# Design review: a minibinder for a Polaromonas response regulator receiver

Target, a response regulator receiver from Polaromonas (possibly one domain of the protein): MFMHLRIYLVEDNPIILEWLAEALEELTDTKVIGSSGSECEACRWLSTHQRSWDVVVVDLWLAQGNGLEVIKHLQPTLAQKVVVLTNYPTPQMRELCMSAGADAFFDKSTELDEFTTFVFEESANHQAWADIEKPLPPGELKAPPRSRKPGHAA

Starting binder, 85 residues: MRRRRGRSSRRRRRRFRRFLRRRRPAILRLARRLLRRFKRSEGVDEFKRKIERAEREGADPEEIYRIILEFLRDQFRRFQRRERR

Modelled complex:
């Protein structure tokens, strides 16, 4: 049985949201389950739906709020990934995001292939994990959580 | 410690390309959806010509994917320019 990797998008441009969602779903065989354009909305949704998402893709530049603060708010499990996709990839911002718990950081203008490849690999890993382990009864975790220091860069 | 994109990054890219080779219909479906959604966008006519040529010539799915990525990168840059005040 095929299980789609579930992606949440934090991006405030609705046109970008549409084509990013379609590209991810077609190119990596994943499912975009939701999106928000603001820090507050993203933080609220992600915390109240902790078990509904596998990957969150965060743009740092938001008209309402700050993507880094979304990352800081999250408490991802070992099965969940936090990915930055942004047009403003300074080395300082990369370091801050990775320290705050991001698992990967990509530049929209130069690393779109790398980003798409990363999502594909996460989808493949997600399916391999589901194939190896039997589903747990409803309400139980499928994978053990990681340590509390997420985002090991190397 | 200067190389962060060594053999595992190249291996992951190869796996993704192999996956794409089996998904030509999905890649073309995406291209057609992008053409419909962005029919008024700058650059869409060139994108359309590239996709139509690729279809006519039986281009590999990886080439079609590259054409799509190029278009998406251009759209990201154009939207960023319009969002600046």
């Amino acid at each position: 049985m095929f299980m789609h990797l579930r992606i949440y998008l934090v991006e405030d441009n609705p046109i970008i949201l549409e084509w990013l969602a379609e590209a991810l779903e077609e190119l990596t065989d994943t499912k975009v389950i939701g999106s928000s354009g603001s820090e507050c909305e993203a933080c609220r949704w992600l915390s109240t739906h902790q078990r509904s998402w596998d990957v969150v893709v965060v743009d740092l530049w938001l008209a309402q709020g700050n993507g880094l603060e979304v990352i800081k708010h999250l408490q991802p499990t070992l099965a969940q990934k936090v990915v930055v996709l942004t047009n403003y990839p300074t080395p300082q911002m990369r370091e801050l995001c990775m320290s705050a718990g991001a698992d990967a950081f990509f530049d929209k203008s130069t690393e779109l292939d790398e980003f798409t490849t990363f999502v594909f690999e996460e989808s493949a890993n997600h399916q391999a994990w589901a194939d190896i382990e039997k589903p747990l009864p409803p309400g139980e975790l499928k994978a053990p959580p990681r340590s509390r220091k997420p985002g090991h860069a190397a | 410690m200067r190389r962060r994109r060594g053999r595992s990054s190249r291996r992951r890219r190869r796996r993704f390309r192999r996956f794409l080779r089996r998904r030509r219909p999905a890649i073309l479906r995406l291209a057609r959806r992008l053409l419909r959604r962005f029919k008024r966008s700058e650059g869409v006519d060139e994108f359309k010509r590239k996709i139509e040529r690729a279809e006519r010539e039986g281009a590999d799915p990886e080439e079609i994917y590259r054409i799509i990525l190029e278009f998406l990168r251009d759209q990201f840059r154009r939207f960023q320019r319009r969002e600046r005040r």

## The site

The site combines two stretches of the target, I15 to D29 and K108 to A124, with nearby loop residues such as N13, N87 and Y88. The target offers nonpolar surface at I15, I16, W19, L27, L112 and F120, and negative charge at E18, E22, E26, D113, E114 and E121. The arginine-rich binder meets it with helices 1 and 3.

All structures here are computer-generated, and every binding effect is predicted from them rather than measured. Each variant is built on the best design so far, called the working design, and compared with it.

## The contact helices and the N terminus

Here is what F16L+L20V+R23W does to the starting binder: it sharply lowers predicted affinity. In helix 1, binder F16 originally rests against target T28, T116, T117 and F120, while binder L20 grazes target L27 and binder R23 grazes target E26 and D29. The variant cannot be placed reliably on the target, so its contacts are unknown. Losing the aromatic ring is a plausible cause, but the three replacements cannot be separated.

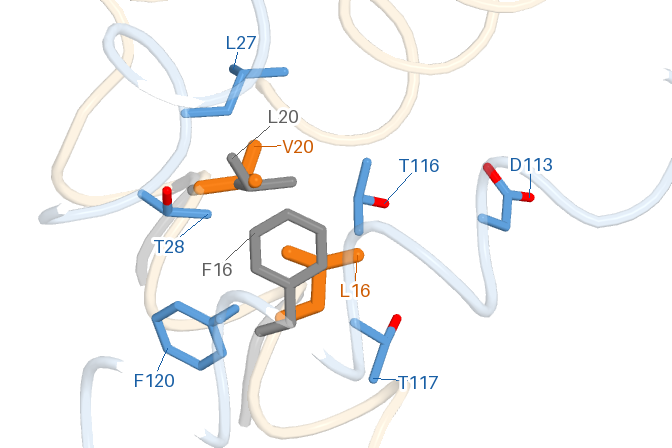
F16L+L20V beside target L27, T28, T116, T117 and F120, with old side chains gray, new ones orange and target residues blue. Here and below, any dashes link polar atoms that lie close in one sampled model; the text follows the consensus of the predictions, so the two can differ.

For the R17E+R23Y+F71Y variant, predicted affinity declines steeply. Binder R17 forms a salt bridge with target D113, whereas neither E17 nor Y23 holds a lasting contact. Binder Y71 newly reaches target W19, but binder Y65 stops packing against target D113. Putting an acid near an acidic patch may contribute to the decline, although that replacement is not tested alone.

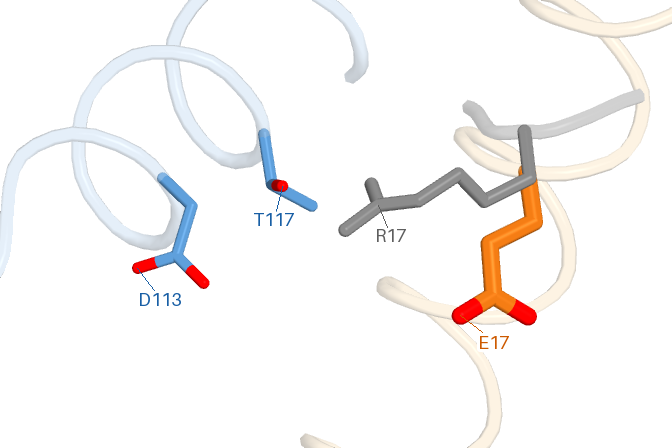
R17E shown with target D113 and T117.

If we introduce L30M+R77K+E83K, we can expect much looser binding. Binder M30 keeps the leucine's contacts with target A23 and L27 but not those with E22 and E26. Binder K77 merely rests on target S109, where arginine hydrogen-bonds to the backbone. Binder position 83 trades a hydrogen bond with target N13 for salt bridges with target D12 and D59. These new charge pairs apparently fail to offset the other changes, and the starting binder remains the working design.

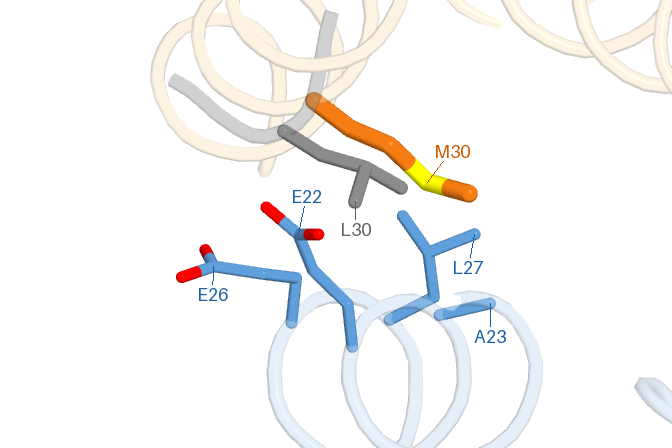
L30M shown with target E22, A23, E26 and L27.

What R73G produces is tighter predicted binding, and it is carried forward. In helix 3, binder R73 lies against target L112, while glycine only brushes target K108, S109 and L112. Helix 1 contacts shift too: binder R15 meets target F120, binder F19 meets target L27, and binder R33 pairs with target E22. Meanwhile, binder R13 loses its bridge to target E114, and binder F16 leaves target T116 and T117. Removing a bulky positive side chain near target K108 may let the binder settle more favorably.

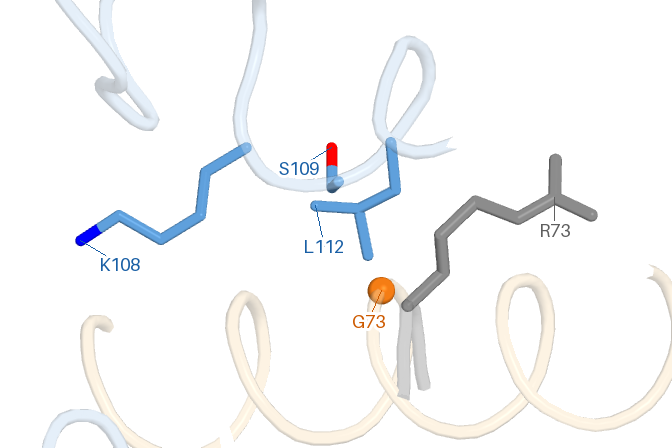
R73G shown with target K108, S109 and L112.

Following R37K+Q80D+E83R, modelled affinity stays near that of the working design, and the replacements are not kept. Binder K37 preserves the arginine's salt bridge to target E18 and its contact with target W19, suggesting that either long, positive side chain serves. Binder Q80 hydrogen-bonds to target E11 and touches target I16 and N87, whereas D80 hydrogen-bonds to N87. Binder position 83 has no persistent contact on either side of this comparison.

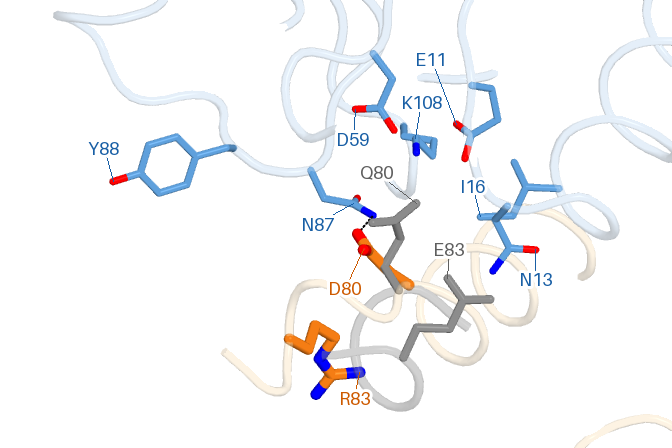
Q80D+E83R shown with target E11, N13, I16, N87 and Y88.

Evaluating M1S suggests essentially unchanged predicted binding. Neither methionine nor serine at the binder's N terminus stays in contact with the target, which fits the result. The working design retains M1.

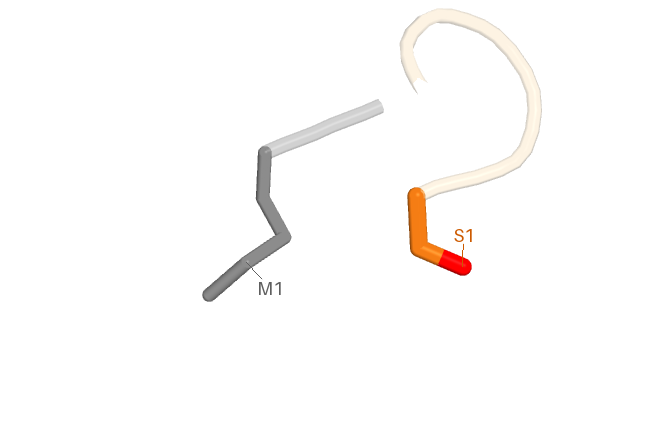
M1S with the old binder overlaid on the new pose and no target residue near enough to draw.

## The surface around target I15, W19 and F120

L30P greatly lowers this binder's predicted affinity. Binder L30 sits within helix 1 against target W19, E22, A23 and L27, while proline touches only target E26 and L27. Binder F19 also loses target L27 and T28, and binder R37 loses target W19. Proline lacks the backbone amide hydrogen that a helix relies on, so a distorted helix could explain why the changes spread.

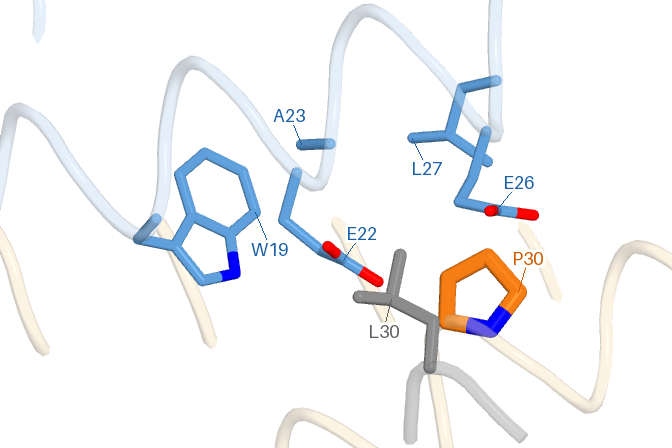
L30P shown with target W19, E22, A23, E26 and L27.

For the F16A variant, computed affinity declines sharply. Both phenylalanine and alanine touch target F120, but a methyl group can cover much less of that ring. Elsewhere, binder F38 loses target I15, while binder R66 gains a salt bridge to target D113 and binder L69 reaches target T116. The contact partners alone do not explain so large a drop, but this isolated replacement suggests that binder position 16 needs bulk.

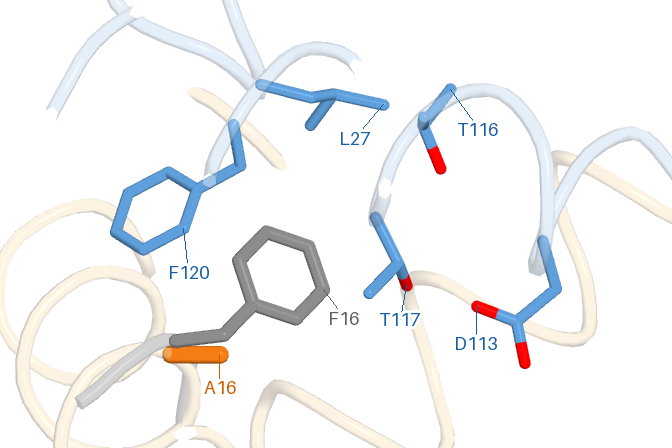
F16A shown with target L27, D113, T116, T117 and F120.

If we introduce R10P+R12Q+F79I, the prediction is tighter binding, and all three replacements join R73G in the working design. Binder position 10 has no lasting contact before or after. Binder Q12 rests on target E121 as arginine does, and binder I79 takes over the phenylalanine's contacts with target I15 and I16. Elsewhere, binder F16 regains target T117, binder R66 pairs with target D113, and binder F76 loses a backbone hydrogen bond with target N87. These shifts give no clear explanation, and no single replacement can take the credit.

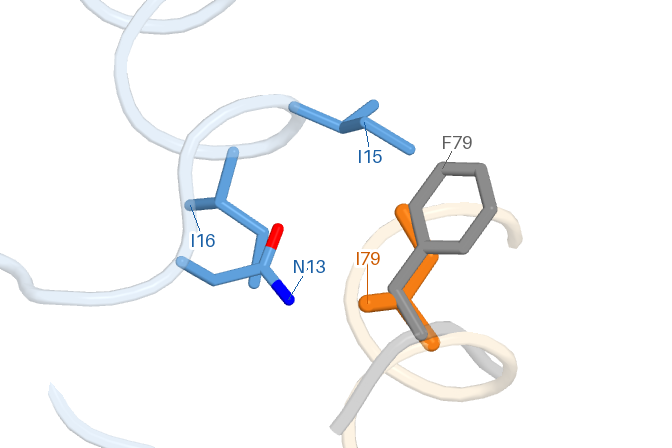
F79I shown with target N13, I15 and I16.

What M1S+R4A+L30F produces is roughly unaltered predicted binding, so it is not adopted. Binder positions 1 and 4 form no stable contacts either way. Binder L30 now touches target W19 and L27, whereas F30 lies across target W19, E22, A23 and E26. This surface seems able to accommodate a larger nonpolar side chain, with no evident benefit.

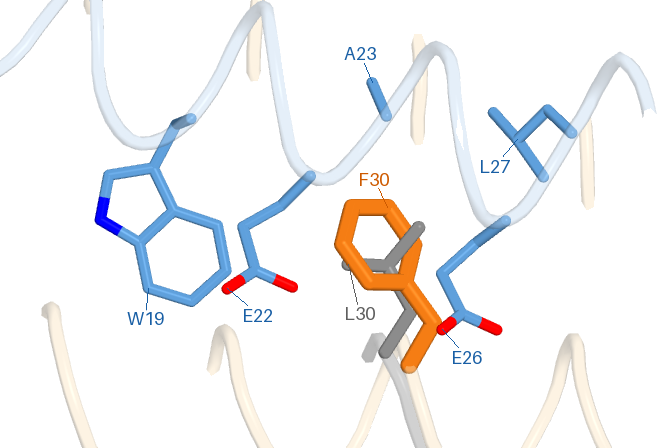
L30F shown with target W19, E22, A23, E26 and L27.

Following R37F, predicted affinity decreases relative to the working design. Binder R37 both pairs with target E18 and leans on target W19. Phenylalanine touches the same residues but cannot form the salt bridge. Among other shifts, binder L30 and R33 lose target W19 while binder L72 gains it. Since lysine is tolerated in an earlier combination, positive charge probably matters here.

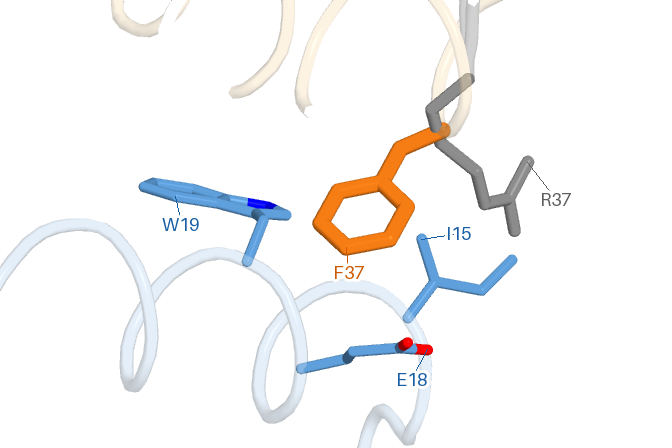
R37F shown with target I15, E18 and W19.

Modelling R7L+Q12H+F19H suggests about the same binding, and the working design stands. Binder L7 gives up the arginine's salt bridge to target E114, while binder H12 adds a hydrogen bond to the existing contact with target E121. Binder F19 spans target L27, T28, D29 and F120; histidine retains T28 and F120 and hydrogen-bonds to the backbone of L27. A polar ring seems acceptable there, though gains and losses may cancel.

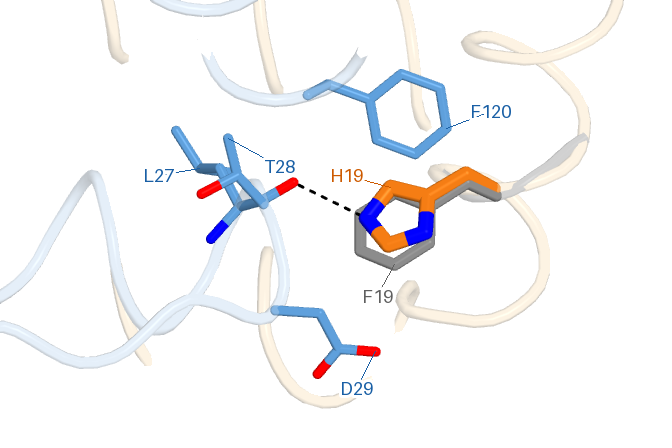
F19H shown with target L27, T28, D29 and F120.

## Helix 3 against target D113, K108 and N87

Here is what Y65D does: it lowers predicted affinity by a wide margin. Binder Y65 lies against target L27, D113 and T116 and hydrogen-bonds to D113, linking both stretches of the site. With aspartate, no dependable binding arrangement emerges. The likely cost is lost aromatic packing together with repulsion from target D113.

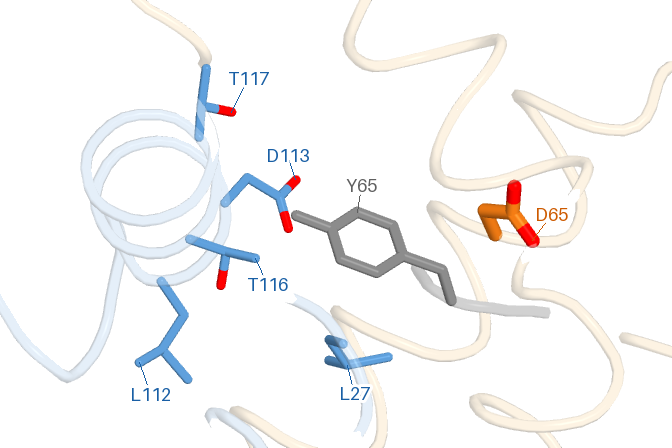
Y65D shown with target L27, L112, D113, T116 and T117.

For the F76V variant, predicted affinity holds about steady, and the replacement is not kept. Binder F76 contacts target I16, W19, L20, K108 and L112, while valine reaches target W19, K108 and S109. Binder L30, R33 and L34 all lose target W19, with L30 gaining target E22 and A23. Despite its broad contacts, the ring at position 76 appears dispensable.

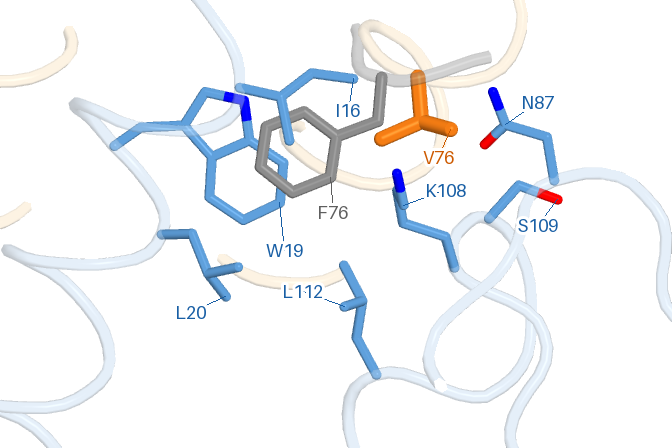
F76V shown with target I16, W19, L20, K108, S109 and L112.

If we introduce F76Y, the modelled result is looser binding. Binder Y76 keeps target I16, W19 and K108, adds target S109 and a hydrogen bond to target N87, and loses target L20 and L112. Valine also loses those leucines and the same helix 1 contacts with target W19, so these losses cannot explain the difference alone. The hydroxyl may crowd the site, or cost more to remove from water than its hydrogen bond repays.

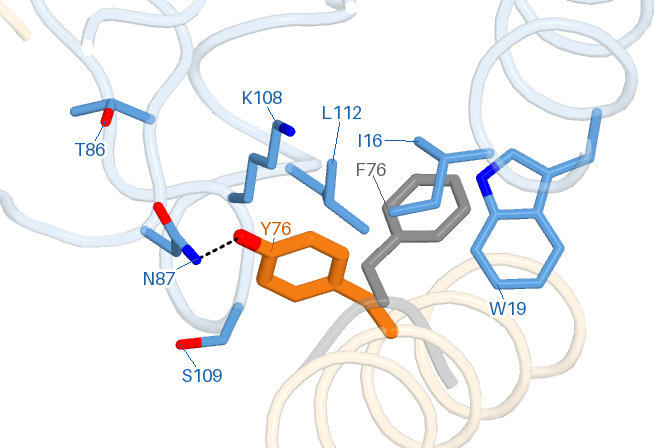
F76Y shown with target I16, W19, N87, K108, S109 and L112.

What R5D+F16R+Q80D produces is largely unaltered predicted binding, and it is not adopted. Binder position 5 has no lasting contact in either form. Binder R16 keeps the phenylalanine's packing against target T117 and F120, adding a hydrogen bond to T117 and a salt bridge to target D113, which binder R13 relinquishes. Its long side chain may supply the bulk that alanine lacks. Binder D80 touches target N87 as glutamine does, hydrogen-bonds to it and pairs with target K108, but nearby target E11 and D59 may repel it.

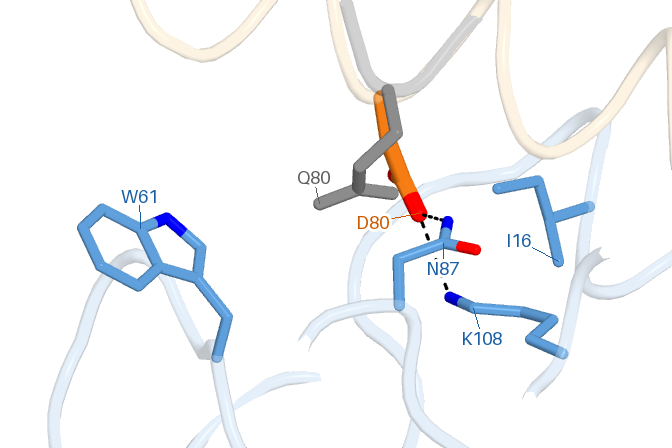
Q80D shown with target I16, W61, N87 and K108.

## The whole interface

The best design overall carries R10P+R12Q+R73G+F79I. It is predicted to bind better than the starting binder, and its interface is modelled with confidence.

Final sequence: MRRRRGRSSPRQRRRFRRFLRRRRPAILRLARRLLRRFKRSEGVDEFKRKIERAEREGADPEEIYRIILEFLGDQFRRIQRRERR

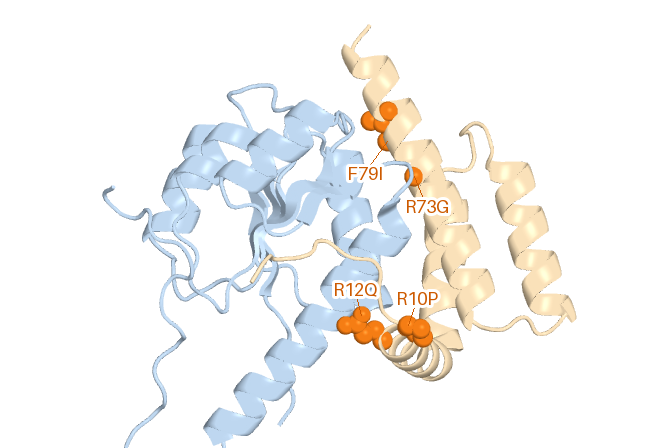
The whole final complex, with the target pale blue, the binder pale orange and side chains that differ from the start as orange spheres.

The predictions favor a binder that covers the target's nonpolar surface and meets the surrounding acids with positive side chains. The clearest anchors are binder Y65, which offers a ring and a hydrogen bond near target L27 and D113, and a large residue at binder position 16 against target F120. Phenylalanine serves there, as does arginine in one combination. Binder position 30 suits a helix-compatible nonpolar residue such as leucine or phenylalanine, while methionine appears only in a combination that fares much worse. Binder position 37 suits arginine or lysine, which can pair with target E18 while resting on target W19.

Along helix 3, the predictions favor glycine over arginine at binder position 73, accept phenylalanine or valine at 76, and accommodate isoleucine at 79 against target I15 and I16. In the binder, they argue against alanine at 16, proline at 30, phenylalanine at 37, tyrosine at 76 and acidic side chains facing target D113.